The target is a flavodoxin-like domain-containing protein from Thermococci.

Target sequence: MKGLSSTKTDQSVGEIVRVCIIYDTKRGSTEKVAHWITEAIRDIAEVRVSRVTESPNVDDCDLVVIGAPIYYERPLPSVIEFIRSRNGFDGKRVAVFILCIADKFGKLGKKYTEARYMRLIIEPIRGEIIAKRVFDGWILRENIDQRHLAQDWIKRVLRAFQEGEVIDGIEHP

Starting minibinder sequence: SAEEERLVKEMLDGFDAFADKFNAEVKEEFGDKVTDAQLAQAREIARQAFLKVVLRMLNGADLSSPYDEDGNPFISPEDVIFAFVEMLAAQ

The predicted pose of the binder on its target:
């Protein structure tokens, strides 16, 4: 009998990763991305999706995914305030995403996005940031091209979490 | 310099492509509730905001500051565009 009892007792049955996806949104694009990433992993992880206004508890989260759109040259203040209210997710592993339009504007646009927008959401985080992602925002028409990117991204993030790895750098669309 | 001019042109071309797409979407969504004059005005205001961002980067400004050199709140081209859409939706 091939290691039947060893395999069954050694398996991580019941060690489902709890992924907490936390965001705020103003015109709905960030909410849409949050739901796309949920859709991609709900069958392989325990996923909870909350707006910051729901004041979610993060204590039992294994992986925190925090997202914000950019308005008035900064991430939504409600997201920043939430990060601070949770002590920067100290002791947690964190994946970060933002939505903005500046990233479409060539190398300078990407440098600006990194130097200001991403920096501003990263600054209050005390947890270990394992992934940083920019998505192209939209105003009137949903940018469906971002769905595939978001879904592939979160699958890579979850694998990196499980392997104890970090996705280096800031990923752009 | 020639390199800076090339990078600025790349950014301006990107803005123009985005603005063309946005104008088409607004016309489709709002129809005769929006005029060409309104679109041109919003685009020009957004372009000026965009150029201020480009200048901040070229001049090495503190990109973490929410205020411009005159102490005014910095307003992005995205903010201009969102305000314009809200105005159209309200009329």
């Amino acid at each position: 009998m091939k290691g039947l009892s060893s395999t069954k007792t050694d398996q991580s049955v019941g060690e489902i990763v709890r992924v907490c996806i936390i965001y705020d949104t103003k015109r709905g694009s960030t909410e849409k991305v949050a739901h796309w990433i949920t859709e991609a992993i709900r069958d392989i992880a325990e996923v909870r999706v909350s707006r910051v206004t729901e004041s979610p508890n993060v204590d039992d989260c294994d992986l925190v995914v925090i997202g914000a759109p950019i308005y008035y040259e900064r991430p939504l203040p409600s997201v920043i305030e939430f990060i601070r209210s949770r002590n920067g997710f100290d002791g947690k592993r964190v994946a970060v995403f933002i939505l903005c339009i500046a990233d479409k504007f060539g190398k300078l646009g990407k440098k600006y996005t990194e130097a200001r927008y991403m920096r501003l959401i990263i600054e209050p985080i005390r947890g270990e940031i394992i992934a940083k992602r920019v998505f192209d925002g939209w105003i009137l028409r949903e940018n469906i091209d971002q769905r595939h990117l978001a879904q592939d991204w979160i699958k890579r993030v979850l694998r990196a979490f499980q392997e104890g790895e970090v996705i280096d750098g800031i990923e752009h669309p | 310099s020639a390199e800076e001019e090339r990078l600025v042109k790349e950014m301006l071309d990107g803005f123009d492509a985005f603005a063309d797409k946005f104008n088409a979407e607004v016309k489709e969504e709002f129809g005769d509730k929006v005029t060409d004059a309104q679109l041109a005005q919003a685009r020009e205001i957004a372009r000026q905001a965009f150029l201020k961002v480009v200048l901040r980067m070229l001049n090495g400004a503190d990109l973490s500051s929410p205020y411009d050199e005159d102490g005014n709140p910095f307003i992005s081209p995205e903010d201009v565009i969102f305000a314009f859409v809200e105005m159209l939706a309200a009329q």

All structures and all shifts in binding described here were computed, not measured.

The first variant was F18Y+S64N. The binder's Phe18, in helix 1, lay against target Ile101, Phe105 and Ile139, while its loop residue Ser64 made a backbone hydrogen bond to target Arg116. Predicted binding was essentially unchanged, and the starting design remained the baseline. Tyr18 exchanged target Ile139 for Lys104, and Asn64 added a hydrogen bond to target Arg119, but a salt bridge to target Arg27 disappeared. Gains and losses may have cancelled.

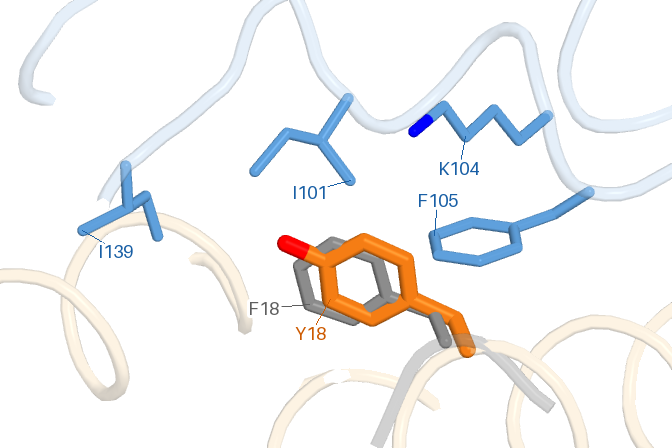
F18Y beside target Ile101, Lys104, Phe105 and Ile139, with the old side chain gray, the new one orange and target residues blue. Dashes in these pictures mark polar contacts in a single prediction; the text counts only contacts that most of the models share.

G14Y+S64E replaced a helix 1 glycine that only grazed target Phe105, along with the serine bonded to target Arg116. Computed binding stayed about level. Tyr14 covered target Phe105 and Gly106, and Glu64 paired with target Arg119. Repulsion from target Glu123 and the loss of other helix 1 contacts possibly offset these additions.

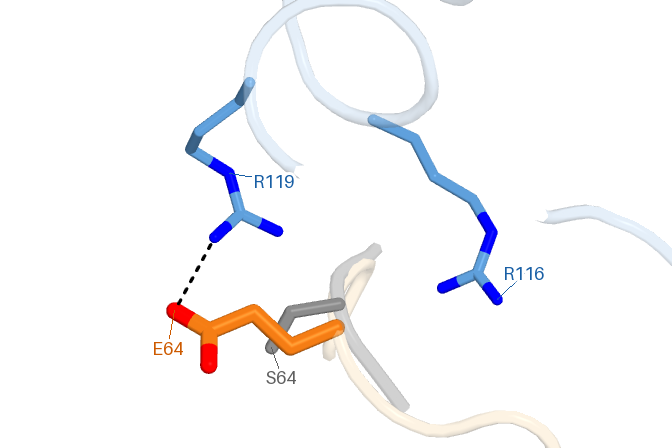
S64E with target Arg116 and Arg119.

In S76G+E86D, the old loop serine had rested on target Glu73, and the helix 3 glutamate had formed a salt bridge with target Arg27. The modelled interaction became much stronger, making this variant the baseline. Asp86 kept the bridge on a shorter side chain, Gly76 scarcely reached Glu73, and binder Phe74 now met target Arg116. Glycine's backbone freedom may have let the loop settle, although neither change was tested alone.

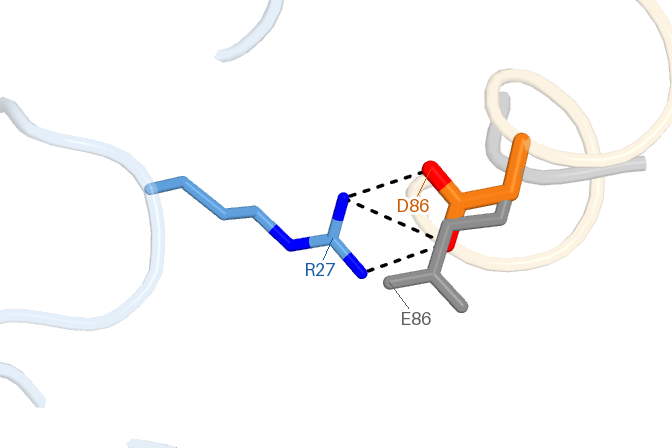
E86D with target Arg27.

F18H+I75K altered the ring lying against target Ile101, Phe105 and Ile139, and a loop isoleucine touching target Tyr72. Computed binding fell sharply. His18 contacted target Lys104 and Phe105 but neither isoleucine, while Lys75 stayed on Tyr72. A smaller, more polar ring probably suited this hydrophobic patch poorly, though the new positive charge could also have contributed.

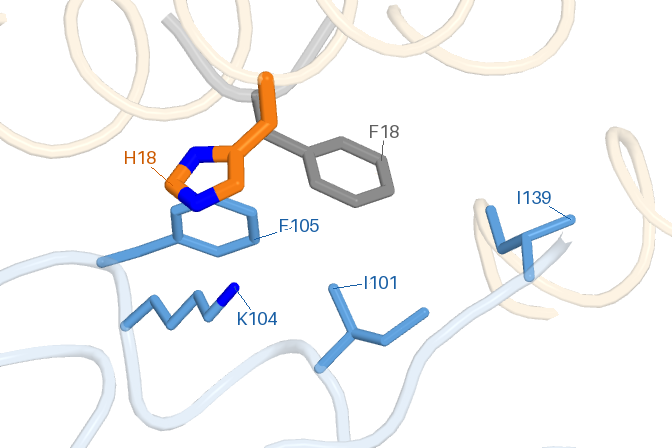
F18H among target Ile101, Lys104, Phe105 and Ile139.

Next came E10Q+L63M. Glu10 in helix 1 touched target Gly106 and hydrogen-bonded to the backbone of target Lys107; Leu63 in the binder's loop lay on target Tyr112 and made a backbone hydrogen bond to target Arg116. Predicted binding was reduced. Gln10 had no lasting contact, and Met63 touched target Tyr112, Ala115 and Arg116 without the backbone bond. Either lost hydrogen bond could have mattered.

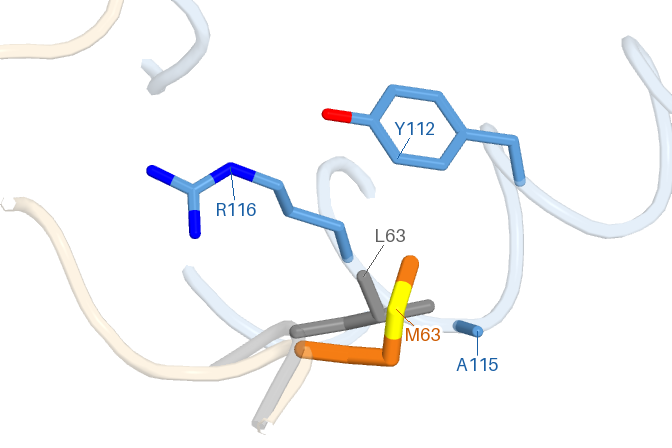
L63M beside target Tyr112, Ala115 and Arg116.

P66R+D79W involved a loop proline with no regular target partner and a helix 3 aspartate that touched target Tyr72 and hydrogen-bonded to its backbone. The modelled interaction was about as strong as before. Trp79 spread across target Tyr72 and Glu73, making a backbone hydrogen bond to the latter, while Arg66 approached the like charge of target Arg74. The broad indole surface perhaps made up for the aspartate's bond.

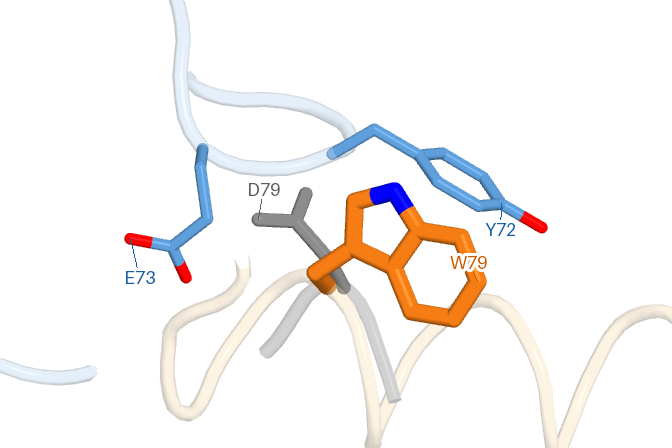
D79W with target Tyr72 and Glu73, the old binder superimposed on the new pose.

F74V+F82Q removed two binder rings: one in the loop, against target Glu73 and Arg116, and one in helix 3, against target Arg27, Tyr71 and Ile139. Computed binding went down. Val74 reached only Glu73, whereas Gln82 kept the ring's partners and hydrogen-bonded to Arg27. Binder Phe18 also slipped off Ile139. The smaller side chains may have covered less surface, but their effects could not be separated.

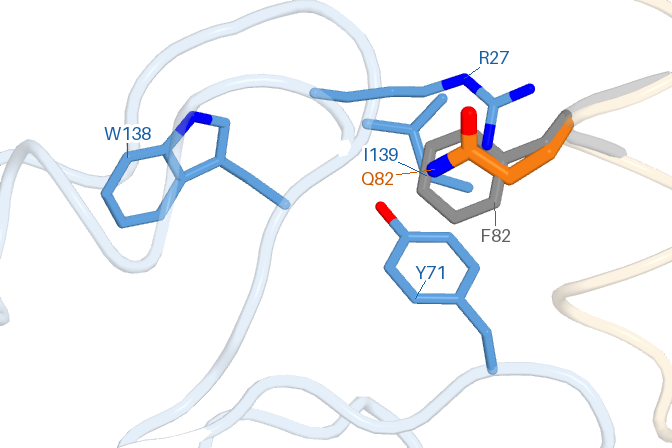
F82Q among target Arg27, Tyr71, Trp138 and Ile139.

The variant F50L+I81L changed the helix 2 residue touching target Phe105 and a helix 3 residue touching target Ile139. Predicted binding improved, and both changes entered the baseline. Each leucine kept its predecessor's partner. Binder Phe18 gained contact with target Lys104, and binder Lys21 no longer sat close to that like charge. A better hydrophobic fit or reduced repulsion could explain the gain, which came despite less contact with target Leu140.

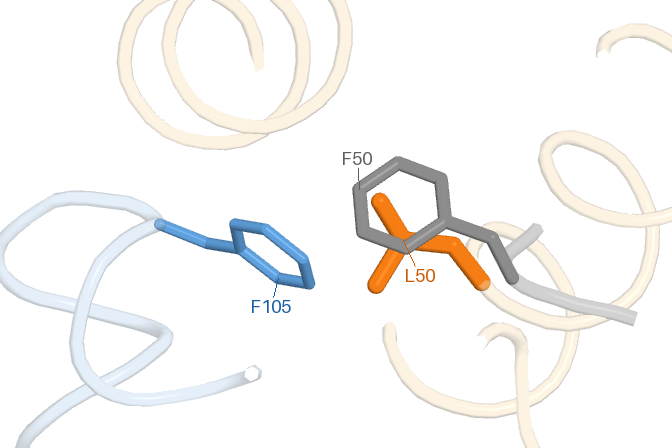
F50L with target Phe105.

Before V53N+F74L, the helix 2 valine lay on target Tyr112 and the loop phenylalanine on target Glu73 and Arg116. With these changes the modelled interaction grew stronger, and the pair was carried forward. Asn53 still touched Tyr112 and added a hydrogen bond to Glu73, while Leu74 contacted Glu73 alone. Giving that carboxylate an amide partner plausibly helped, as might the new contacts of binder Val8 and Val54 with target Leu108.

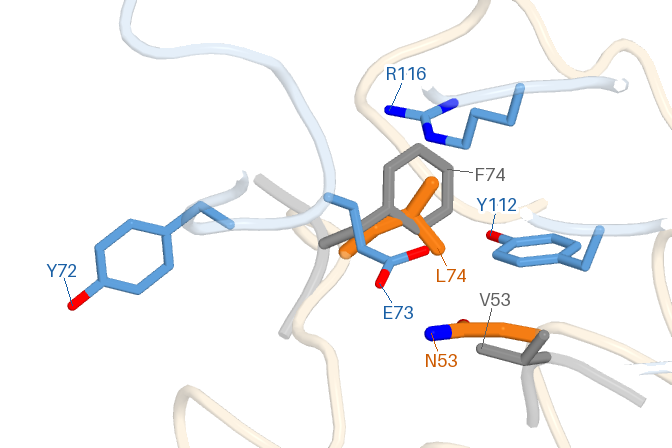
V53N+F74L with target Tyr72, Glu73, Tyr112 and Arg116.

S64N+I75V fell within the binder's loop, where the serine now only brushed target Arg116 and Leu120 and the isoleucine rested on target Tyr72. Computed binding hardly moved, so the baseline stood. Asn64 hydrogen-bonded to target Arg119, and Val75 retained Tyr72. A bond at the rim of an interface competes with water, which may be why no benefit appeared.

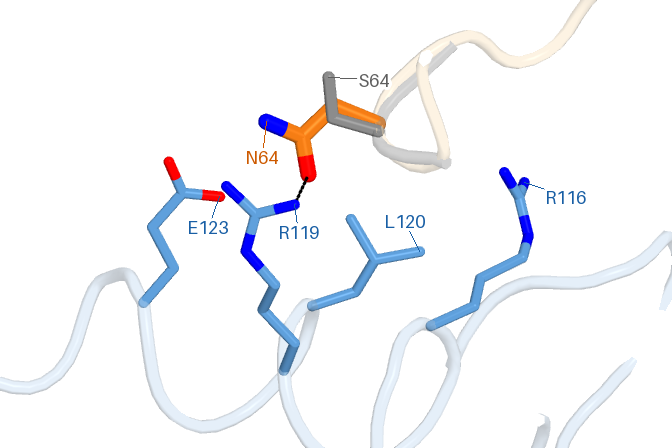
S64N near target Arg116, Arg119, Leu120 and Glu123.

At opposite ends of helix 1, L7I+E29N replaced a leucine against target Lys107 and Leu108, and a glutamate that touched target Leu140 and formed a salt bridge with target Arg141. Predicted binding remained much the same. Ile7 kept only Leu108, and Asn29 lost the bridge and barely reached Leu140, suggesting that the surrendered contacts contributed little.

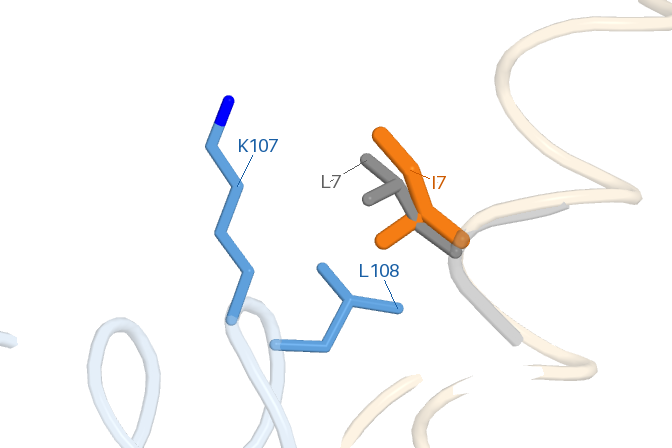
L7I beside target Lys107 and Leu108.

M57I+F82L changed a helix 2 methionine lying across target Lys111 and Tyr112, together with the ring against target Arg27, Tyr71 and Ile139. The result was a weaker modelled interaction. Ile57 retained only Tyr112, which binder Asn53 no longer touched, while Leu82 kept the ring's partners. Shorter reach at either position probably loosened the fit.

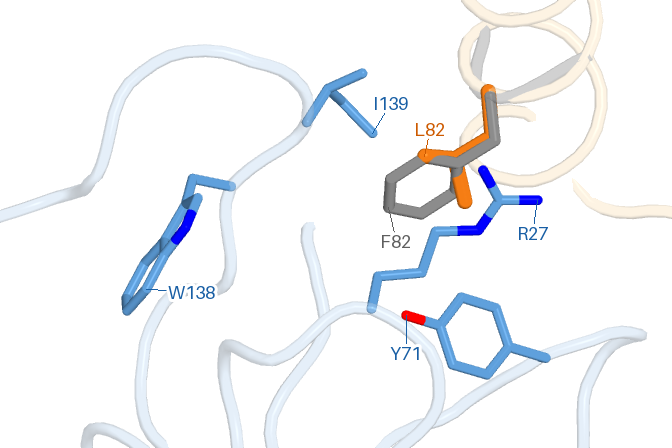
F82L among target Arg27, Tyr71, Trp138 and Ile139.

S64L+F82Y exchanged the same ring, along with the serine that skimmed target Arg116 and Leu120. There was no appreciable shift in computed binding. Leu64 lay against target Arg119 and Leu120, and Tyr82 preserved the ring's contacts while hydrogen-bonding to the backbone of target Trp138. Tyrosine seemed an adequate substitute, its new bond perhaps just repaying the cost of stripping water from the hydroxyl.

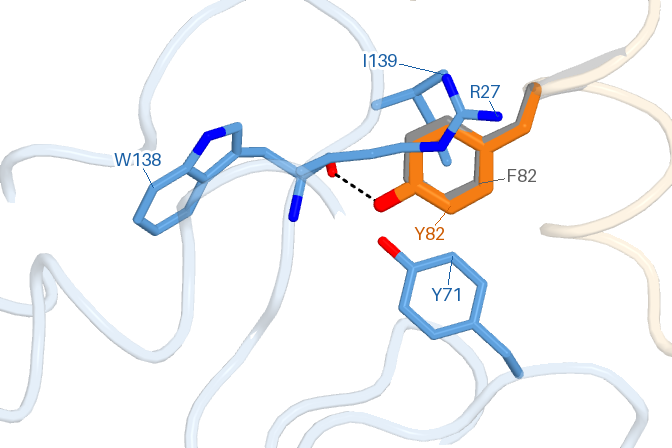
F82Y with target Arg27, Tyr71, Trp138 and Ile139.

I75E+F82R put charges in place of the isoleucine on target Tyr72 and the phenylalanine on target Arg27, Tyr71 and Ile139. Predicted binding was roughly unchanged. Glu75 made only glancing contact, but Arg82 held the ring's partners and hydrogen-bonded to the backbone of target Ile70. Its long chain and flat guanidinium may have stood in for the ring, despite the like charge of Arg27.

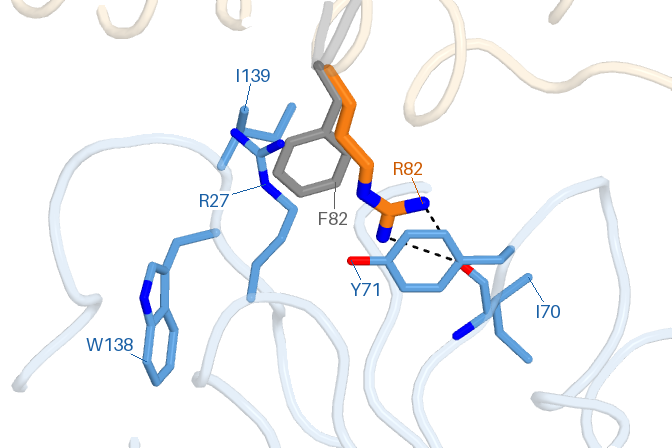
F82R among target Arg27, Ile70, Tyr71, Trp138 and Ile139.

In helix 1, E10Q+F30V altered the glutamate at target Gly106 and Lys107 and a phenylalanine that just reached target Leu140. The modelled interaction held about steady. Val30 made no persistent contact, while Gln10 this time preserved both the Gly106 contact and the bond to the Lys107 backbone. A negative charge therefore appeared unnecessary at binder position 10.

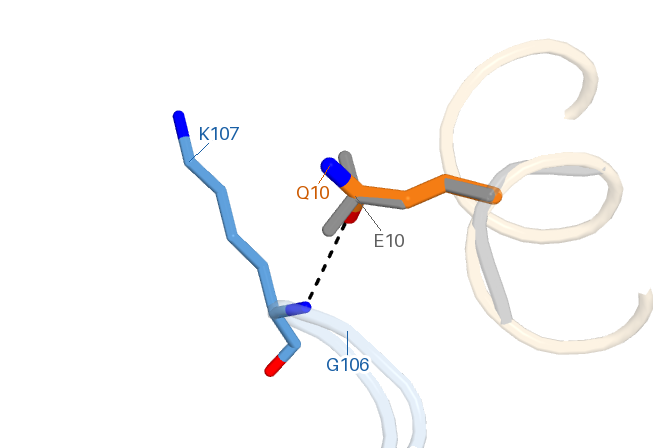
E10Q beside target Gly106 and Lys107.

L7E+V8L changed two helix 1 neighbours that both touched target Leu108, the leucine also reaching target Lys107. Computed binding was comparable to the baseline's. Both new residues stayed on Leu108, and Glu7 formed no salt bridge with Lys107. The glutamate's methylene groups may have supplied enough nonpolar surface at this edge.

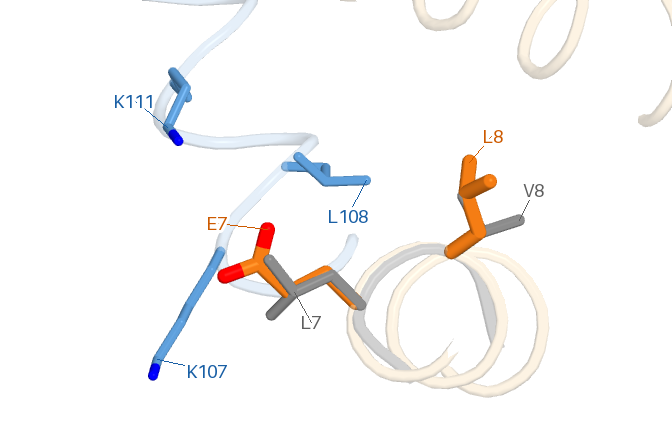
L7E+V8L near target Lys107, Leu108 and Lys111.

S64M+D79L replaced the serine near target Arg116 and Leu120 and the aspartate bonded to the backbone of target Tyr72. Predicted binding was reduced. Met64 touched target Arg119, Leu120 and Glu123. Leu79 stayed on Tyr72 but traded the aspartate's bond for a backbone bond to target Glu73, which lost its contacts with binder Asn53 and Leu74. Since other replacements at position 64 had been tolerated, Leu79 was the likelier cause, offering neither aspartate's polar group nor tryptophan's breadth.

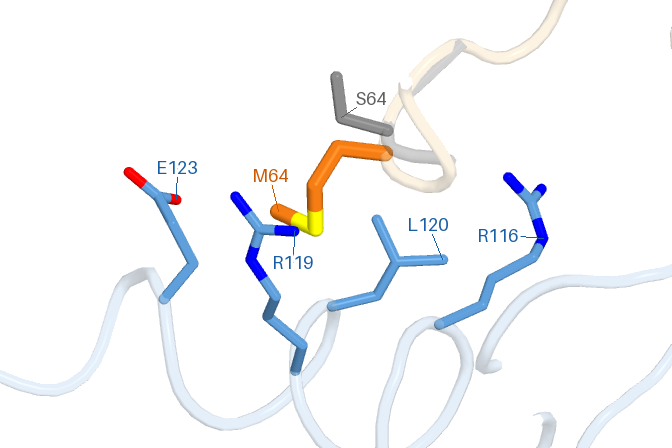
S64M with target Arg116, Arg119, Leu120 and Glu123.

The best design overall carried F50L+V53N+F74L+S76G+I81L+E86D. Its interface was modelled with confidence, and its predicted binding was greatly improved over the start.

Final sequence: SAEEERLVKEMLDGFDAFADKFNAEVKEEFGDKVTDAQLAQAREIARQALLKNVLRMLNGADLSSPYDEDGNPLIGPEDVLFAFVDMLAAQ

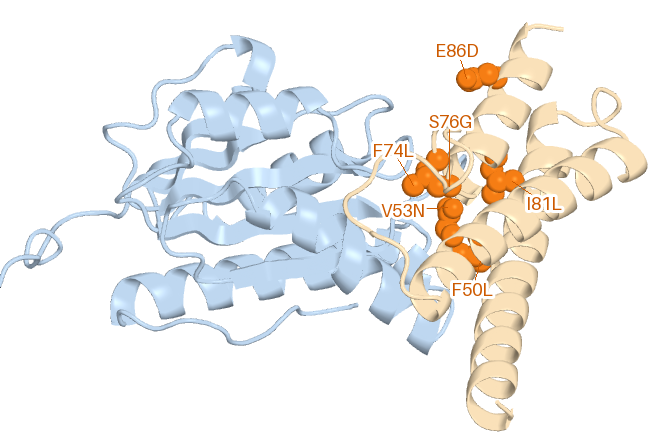
The final complex, with the target pale blue, the binder pale orange and side chains that differ from the start as orange spheres.

The predictions favor a binder that covers the target's nonpolar surface with well-fitted hydrophobic side chains. Binder Phe18 spanned target Ile101, Phe105 and Ile139, supported by binder Met11 and Leu50 on Phe105 and Leu81 on Ile139. Binder Val54 and Met57 covered target Tyr112, and binder position 82 appeared to need a large side chain with a flat end, such as phenylalanine, tyrosine or arginine.

Around this core, the favored polar pairings were binder Asn53 with target Glu73, binder Asp79 with the backbone of target Tyr72, and binder Asp86 with target Arg27. The preferred binder loop contained Leu74 and Gly76 and kept the backbone bond from Leu63 to target Arg116. Extra contacts from binder position 64 brought no evident advantage, and positions 7, 8, 29 and 30 tolerated substitution. Because changes came in pairs, individual preferences remain inferences, but the predictions argue against a small polar ring at binder position 18, glutamine or leucine at 82 and leucine at 79, and suggest caution with Ile57, Met63, Val74 and Lys75 in the binder.